# Editing a helical minibinder against a Bacillaceae glyoxalase-family protein

The starting design is an 82-residue helical minibinder that lays three of its helices and its C-terminal tail against a glyoxalase/fosfomycin resistance/dioxygenase domain-containing protein from Bacillaceae.

Target sequence: MNILKVYTPVFIRNNQLEESIAFYEQLLGERSDLRFSYHEAGMEIATVSSILLVAGPEGSIAPVKEMKLALLVDSLNEWKEELVKKGATILSEPQEVPTGYNMFVRHPDGSLVEYIEWVNEKVAAINLIRDE

Starting binder: SEERLRRRDRRLDRYAERFLRYLEDQPELRALLLDKRREAERIEDLEERVRFKMDAYGGIQGAAGSTEDLERLYFKYFPGFF

In silico complex, binder last:
Amino acid sequence: MNILKVYTPVFIRNNQLEESIAFYEQLLGERSDLRFSYHEAGMEIATVSSILLVAGPEGSIAPVKEMKLALLVDSLNEWKEELVKKGATILSEPQEVPTGYNMFVRHPDGSLVEYIEWVNEKVAAINLIRDE
Amino acid sequence: SEERLRRRDRRLDRYAERFLRYLEDQPELRALLLDKRREAERIEDLEERVRFKMDAYGGIQGAAGSTEDLERLYFKYFPGFF
């Protein structure tokens, strides 16, 4: 079981998203590589390098804006078992999200962390819709 | 997709009902949640109603504090975004 990528979440308002993408692209020298809307939540998601931009209404982001990390992993079920052994609290069972599956975890140090398993077909579909 | 939105709408109703029980010692937030539930029932557009509920209930959840029970309740009904 592996951590494939570490993301740092940055929570912003919806009207800041374009400017923030441009800022991080310029700062980091990389183009945004994933972008989609989560319409029923009023949220928009974008990644630039290791930055995870989460744009949404204040109330929608309030419960999660303390999140410290988002970890892209190979297997949520294997990580769930290991995290329990290491004294973490599983706050949610693996659930479907636009990119695949996620779960929220409270690490022993008190950090709120999202663990994500991508499904290649779902991620590919996001990029196809973005191009249209 | 309309079916997915209707399921989300029903799940948000179940969340709000259970959340009231956690707010018995915070009567101002409890009253606000009841007011927001009534306001949501007057929104006819399904997508607008779901977005309103997520915003309003999420805000009250954020104000209520960070106990493990409240967090487990939230994450059971709000699956996330990435």

Helix 1 and the start of helix 3 gather around target E40, which forms a salt bridge with binder R4. Helix 3 then runs past target P57, G59 and P63. On helix 4, binder E71 pairs with target R106, and binder F75 sits among target V64, L91, F104 and L112. The tail rests F81 and F82 on largely hydrophobic strands of the target.

All structures and outcomes here come from model predictions, and none from experiment. Each round edits the parent sequence, meaning the best design so far. Edits are always in the binder, and target residues are marked as such.

## Round 1: E47I and R51L

Together, E47I and R51L are predicted to diminish binding sharply. In the parent, these helix 3 residues lie at the edge of the site, E47 grazing target H39 and R51 leaning on target E40. The variant cannot be placed reliably. Hydrophobic side chains may suit this polar edge poorly, but neither edit is tested alone, and both are dropped.

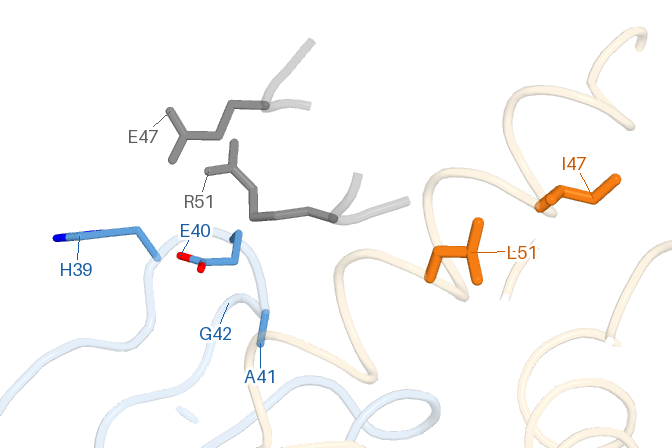
R51L and E47I near target H39 and E40, with the variant laid onto the parent's pose; old side chains are gray, new ones orange and target residues blue. Only one of the repeated predictions is pictured each time, with dashes for its possible hydrogen bonds; the text follows the consensus of the predictions, so the two can differ.

## Round 2: F81P

F81P leaves predicted binding about where it was. The phenylalanine in the tail spreads over target Y38, M43, I45, V54, V64 and M67, while proline reaches only M43 and V54. Binder P79 picks up target V97. Proline's stiffer backbone may offset the lost surface, but the parent sequence stays.

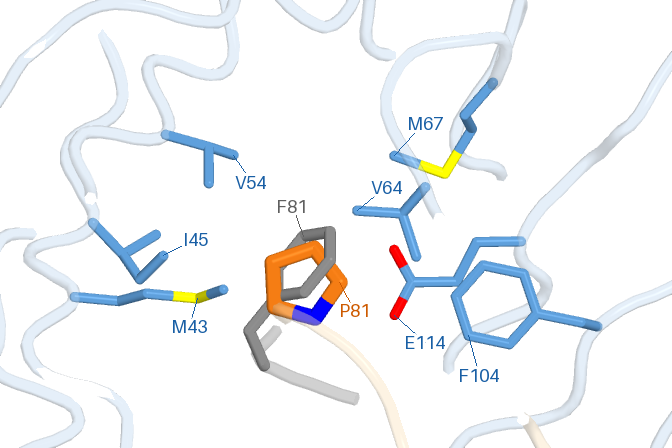
F81P with target M43, I45, V54, V64 and M67.

## Round 3: D55K and F81M

The pairing of D55K with F81M is predicted to diminish binding severely, and it is discarded. D55, on helix 3, touches target P57 and hydrogen-bonds to the backbone of target G59. The variant has no trustworthy placement. Since position 81 tolerates proline, I suspect the lysine, which cannot accept a hydrogen bond as aspartate does, though methionine is not cleared.

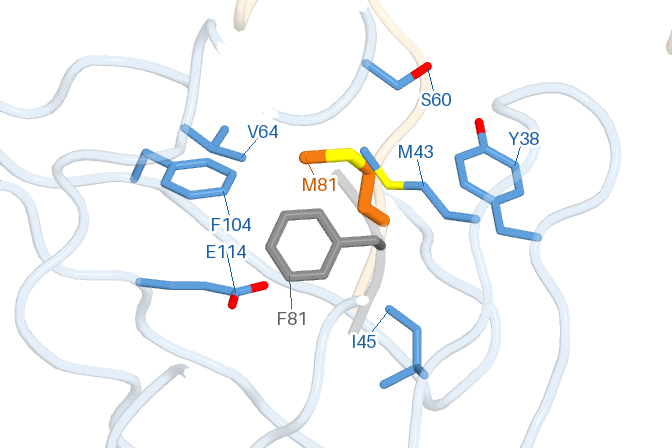
F81M with target Y38, M43, I45 and V64.

## Round 4: G58F

G58F is predicted to diminish binding. The glycine on helix 3 only skims target G59, A62 and P63, and the new ring lies against target S60 and P63. Some contacts appear elsewhere, but binder Q61 loses target P63, and the F75 backbone loses its hydrogen bond to target Q95. The ring probably nudges the binder out of its seat, so glycine stays.

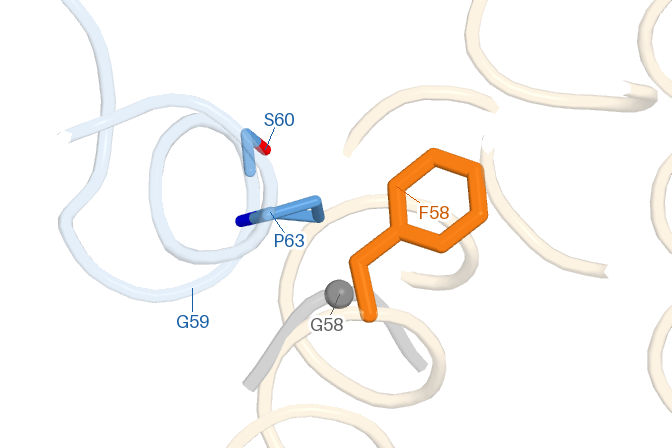
G58F with target G59, S60 and P63.

## Round 5: E68D and Y74R

A large fall in predicted binding follows E68D and Y74R, both on helix 4. The shorter D68 no longer reaches target T89, and binder R72 loses its hydrogen bond to the backbone of target I90. R74 still meets target P63, but an aromatic ring generally makes a better partner for proline, which may be part of the cost. Neither edit is kept.

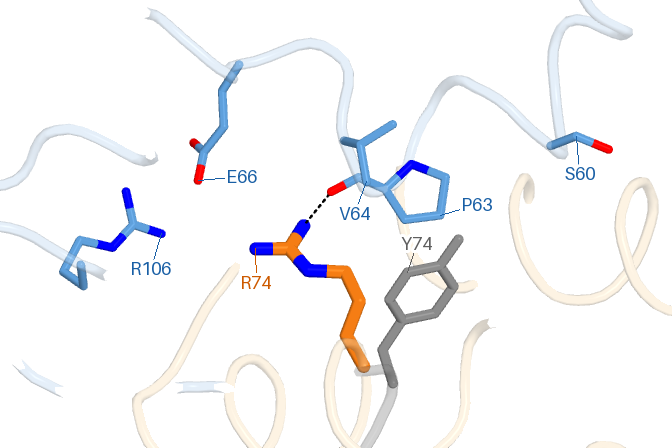
Y74R with target P63, V64, E66 and R106.

## Round 6: E47K and R51Y

E47K with R51Y is predicted to diminish binding greatly. No dependable complex emerges, so we cannot see what replaces the parent's contacts with target H39 and E40. One edit reverses a charge and the other removes one, which could upset either the interface or helix 3 itself. The parent sequence stands.

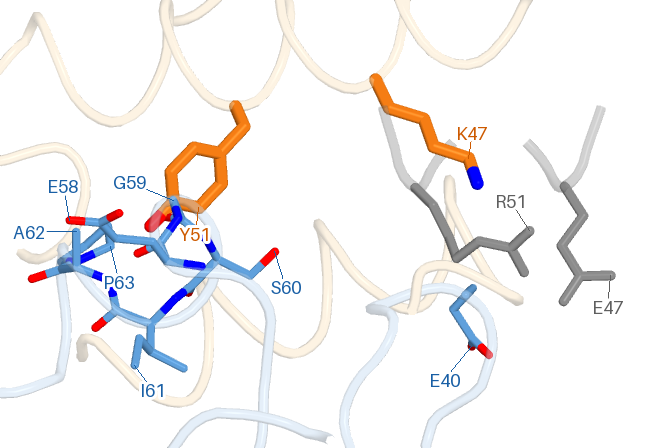
R51Y and E47K, with the variant laid onto the parent's pose and target E40 and E58 to P63 drawn.

## Round 7: M54F, D55N and F81P

The combination of M54F, D55N and F81P is predicted to boost binding. On helix 3, M54 touches only target A41, whereas F54 also covers target Y38 and E40. N55 keeps the hydrogen bond to the backbone of target G59 and adds one to that of S60, plausibly because an amide can both donate and accept. P81 makes only light contact, while binder E71 and R72 settle against target L91.

F81P alone was neutral, so the gain probably comes from helix 3, though its edits cannot be separated. All three enter the parent sequence.

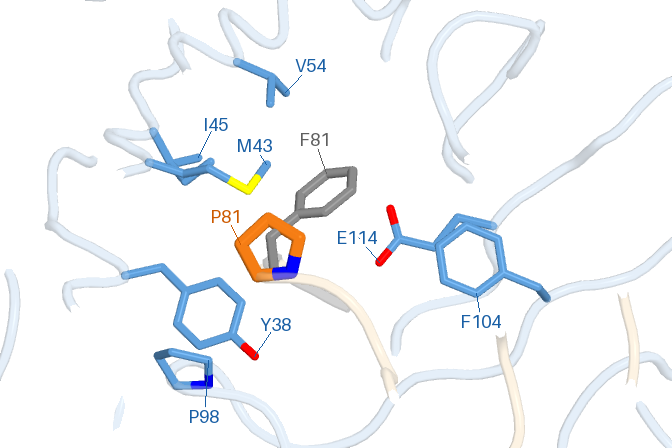
F81P with target Y38, M43, I45, V54 and P98.

## Round 8: G59E and F75R

With G59E and F75R, predicted binding diminishes steeply, and the variant has no clear position on the target. In the parent, binder G59 makes a main-chain hydrogen bond with target G59, and F75 fills the pocket of target V64, L91, F104 and L112. Burying a charge in that pocket looks the likelier problem. Both edits are dropped.

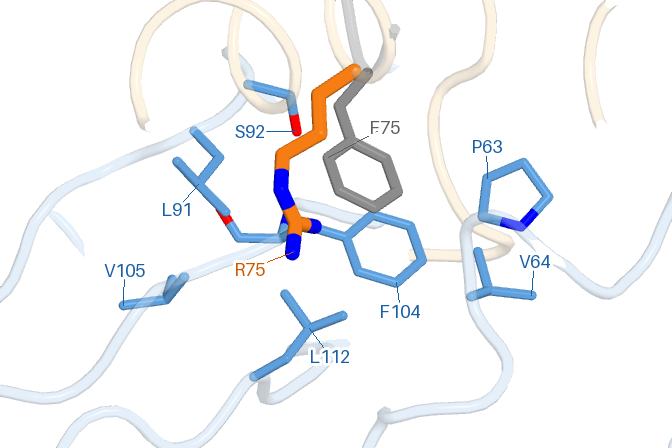
F75R among target V64, L91, F104 and L112, with the variant laid onto the parent's pose.

## Round 9: F75L

On its own, F75L is predicted to diminish binding by a wide margin. Leucine holds on to target L91 and F104 and keeps the backbone hydrogen bond to target Q95, but it falls short of target V64 and L112. Hydrophobicity alone is evidently insufficient, and the pocket seems to need phenylalanine's reach and flat shape. F75 stays.

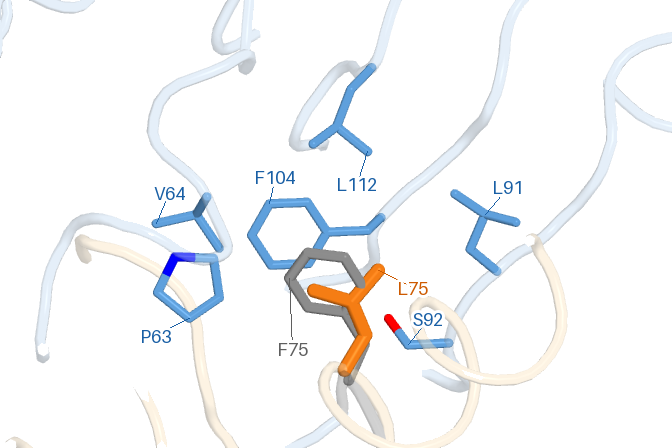
F75L among target V64, L91, F104 and L112.

## Round 10: Y74F and F75H

Y74F and F75H together bring a heavy loss of predicted binding, with no credible docked structure. The first only removes a hydroxyl from the ring beside target P63. The second puts a smaller, polar ring where the hydrophobic pocket held phenylalanine. Given round 9, histidine is the stronger suspect, but neither edit is retained.

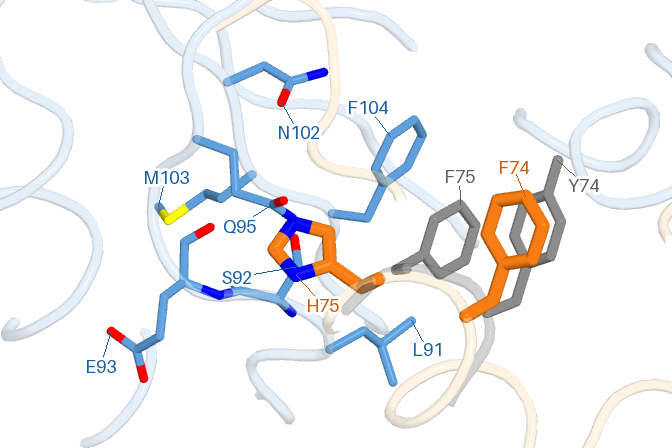
F75H and Y74F, with the variant laid onto the parent's pose and target L91, Q95 and F104 drawn.

## Round 11: F82M

Predicted binding is essentially unchanged by F82M. The terminal phenylalanine has a broad footprint that includes target Y7, L34, F36, I45 and T47. Methionine keeps only target L52, I116 and W118, and its backbone hydrogen-bonds to target T99. That bond may compensate, or the chain end may matter less than its footprint suggests. The parent keeps F82.

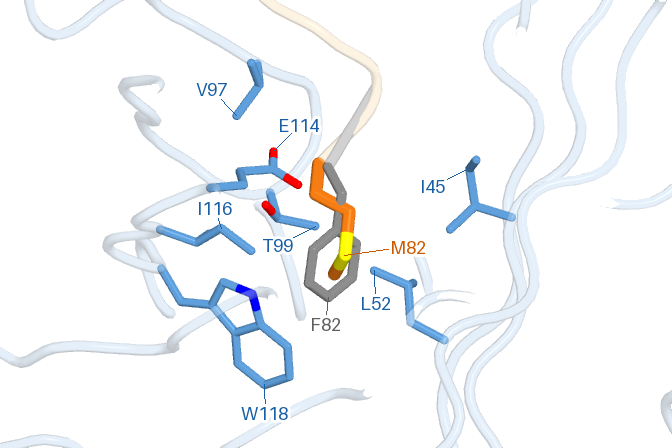
F82M with target L52, T99, I116 and W118.

## Round 12: R51P and G59D

R51P plus G59D is predicted to diminish binding drastically, and both are set aside. R51 rests against target G42 in this parent, while proline just brushes target E40. D59 still touches target G59, but the main-chain hydrogen bond is gone. Losing that bond and putting proline into the same helix could each contribute.

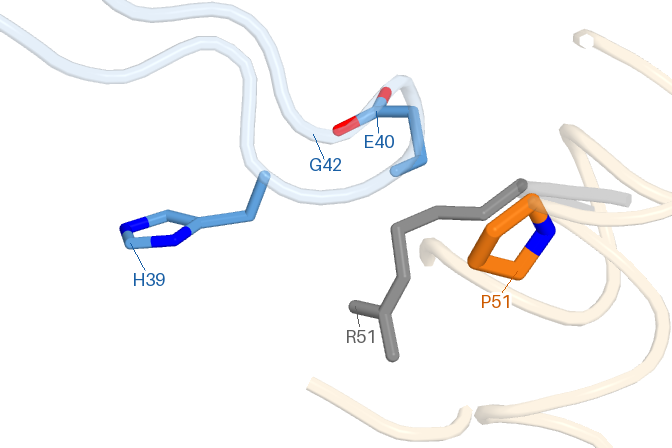
R51P with target H39, E40 and G42.

## Round 13: S66K and F75Y

Predicted binding diminishes with S66K and F75Y. The contacts do not explain this: K66, in the loop before helix 4, gains a salt bridge with target E66, and Y75 keeps the pocket contacts while hydrogen-bonding to the backbone of target P63. Burying a hydroxyl may cost more than that bond repays, but the edits are not separated. Neither is carried forward.

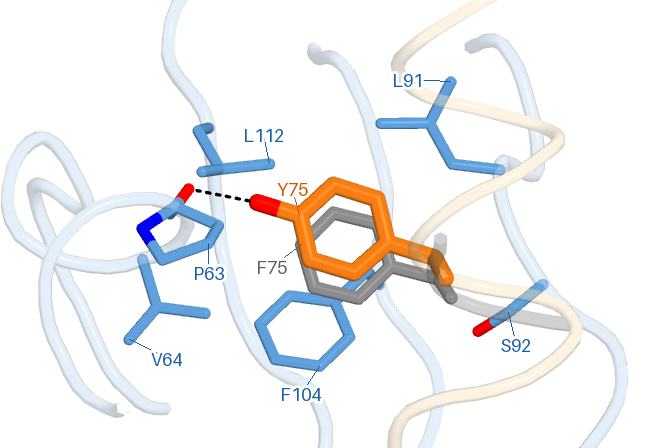
F75Y with target P63, V64, L91, F104 and L112.

## Round 14: G80F

G80F is predicted to boost binding and joins the parent sequence. The tail glycine makes only glancing contacts. Phenylalanine lies against target V54, V64, M67, F104 and E114, and its backbone hydrogen-bonds to target N102. It thus reclaims part of the hydrophobic surface that F81 once covered, a likely source of the gain. Meanwhile, the salt bridge to target E40 passes from binder R4 to R8.

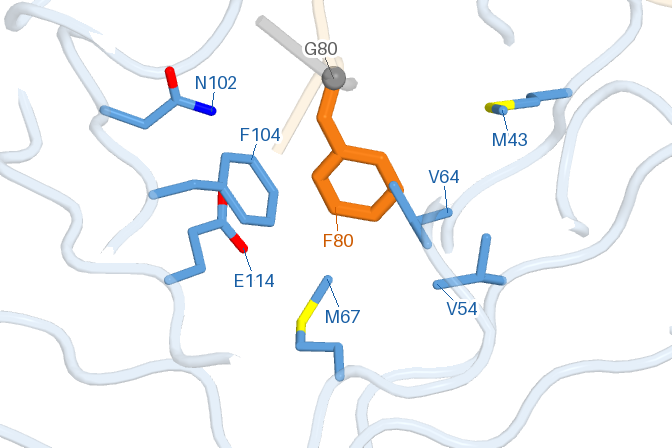
G80F with target V54, V64, M67, N102, F104 and E114.

## Round 15: G62A and T67S

Making G62A and T67S together is predicted to boost binding, so both are kept. On helix 3, the added methyl turns a faint contact with target A62 and P63 into a snug one, and alanine also favors a helix more than glycine does. Loop position 67 has no consistent target contact either way. Alanine offers the easier explanation, though it is not tested alone.

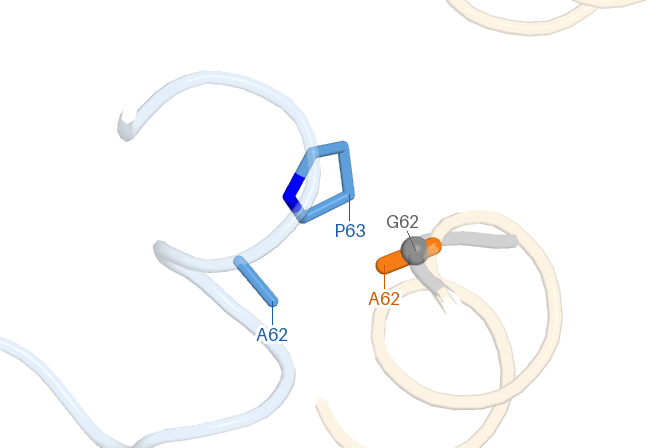
G62A with target A62 and P63.

## Round 16: L5F and G59E

L5F and G59E make little difference to predicted binding. On helix 1, F5 adds target H39 to leucine's contact with target E40, while E59 gives up the main-chain hydrogen bond to target G59. The effects may cancel. That bond therefore looks dispensable in this parent, and F75R becomes the more probable cause in round 8. The parent sequence is unchanged.

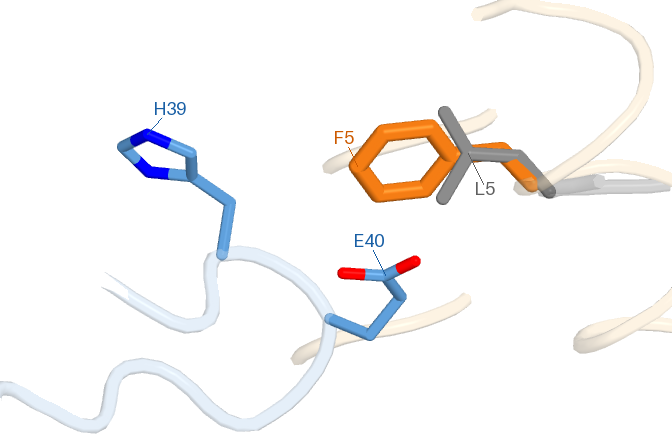
L5F with target H39 and E40.

## Round 17: D9E, R51P and E68D

The set of D9E, R51P and E68D neither boosts nor diminishes predicted binding appreciably, and is not adopted. Position 9 stays off the interface, P51 loosens the contact with target H39 and E40, and D68 loses target T89. Possibly in compensation, binder R4 regains its salt bridge with target E40 and the E47 backbone hydrogen-bonds to target H39. Proline is tolerated here, so it need not be what caused the fall in round 12.

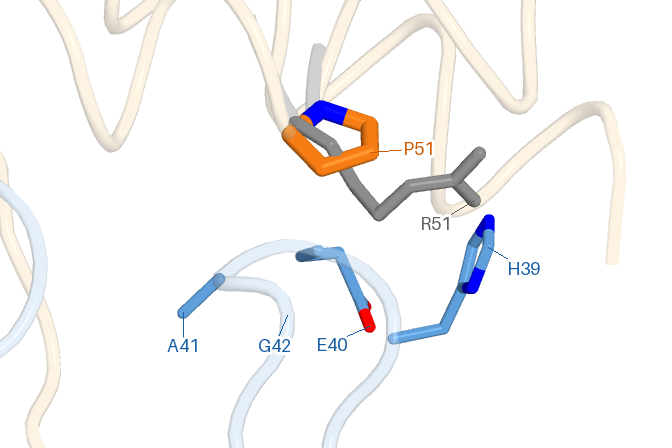
R51P with target H39, E40, A41 and G42.

## Round 18: R8M and E68D

Predicted binding holds roughly level with R8M and E68D, and the parent stays. M8 still touches target E40 but cannot form the salt bridge, while binder R51 gains a hydrogen bond to the backbone of target H39. D68 only skirts target T89 and L91. Its presence in another neutral variant points toward Y74R as the trouble in round 5, although the parent differs.

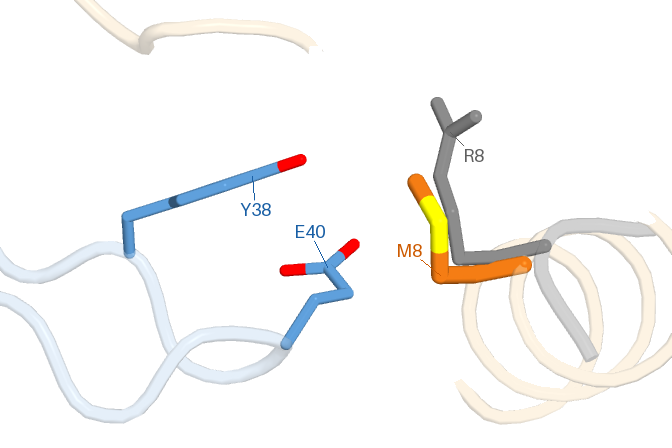
R8M with target Y38 and E40.

## The final design

The best design overall carries M54F, D55N, G62A, T67S, G80F and F81P. It is predicted to bind far better than the start, and its interface is modelled with confidence.

Final binder: SEERLRRRDRRLDRYAERFLRYLEDQPELRALLLDKRREAERIEDLEERVRFKFNAYGGIQAAAGSSEDLERLYFKYFPFPF

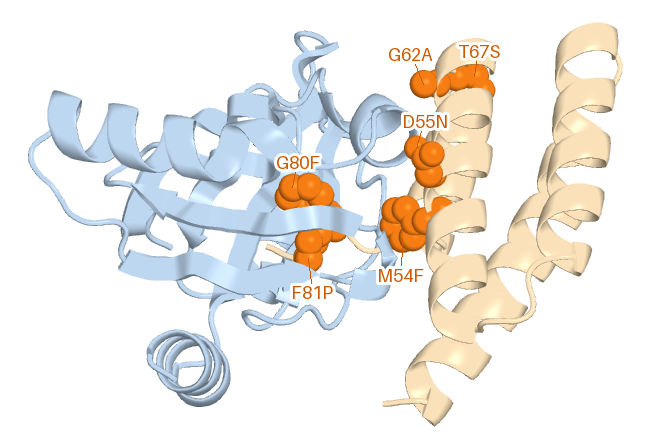
The whole final complex, with the target pale blue, the binder pale orange and side chains that differ from the start as orange spheres.

## What this target wants from a binder

Above all, the predictions favor phenylalanine at binder position 75, filling the pocket of target V64, L91, F104 and L112. They also favor a large hydrophobic ring at 80, over target V54, V64 and M67. The rest of the tail is more forgiving, with either phenylalanine or proline serving at 81, and either phenylalanine or methionine at 82.

Along helix 3, the favored pattern is an aromatic at 54 beside target A41, an amide at 55 facing the backbone of target G59 and S60, glycine at 58 and alanine at 62. Support for the edits at 54, 55 and 62 comes only from combinations. Tyrosine at 74, against target P63, is worth preserving. The salt bridges to target E40 and the contact with target T89 appear more negotiable.

The predictions argue against smaller, polar or charged replacements at 75 and a bulky ring at 58. Less certainly, they disfavor lysine at 55, arginine at 74 and replacing E47 and R51 together. Extra contacts alone do not assure better predicted binding, which seems to improve when a side chain fills available space without unseating its neighbors.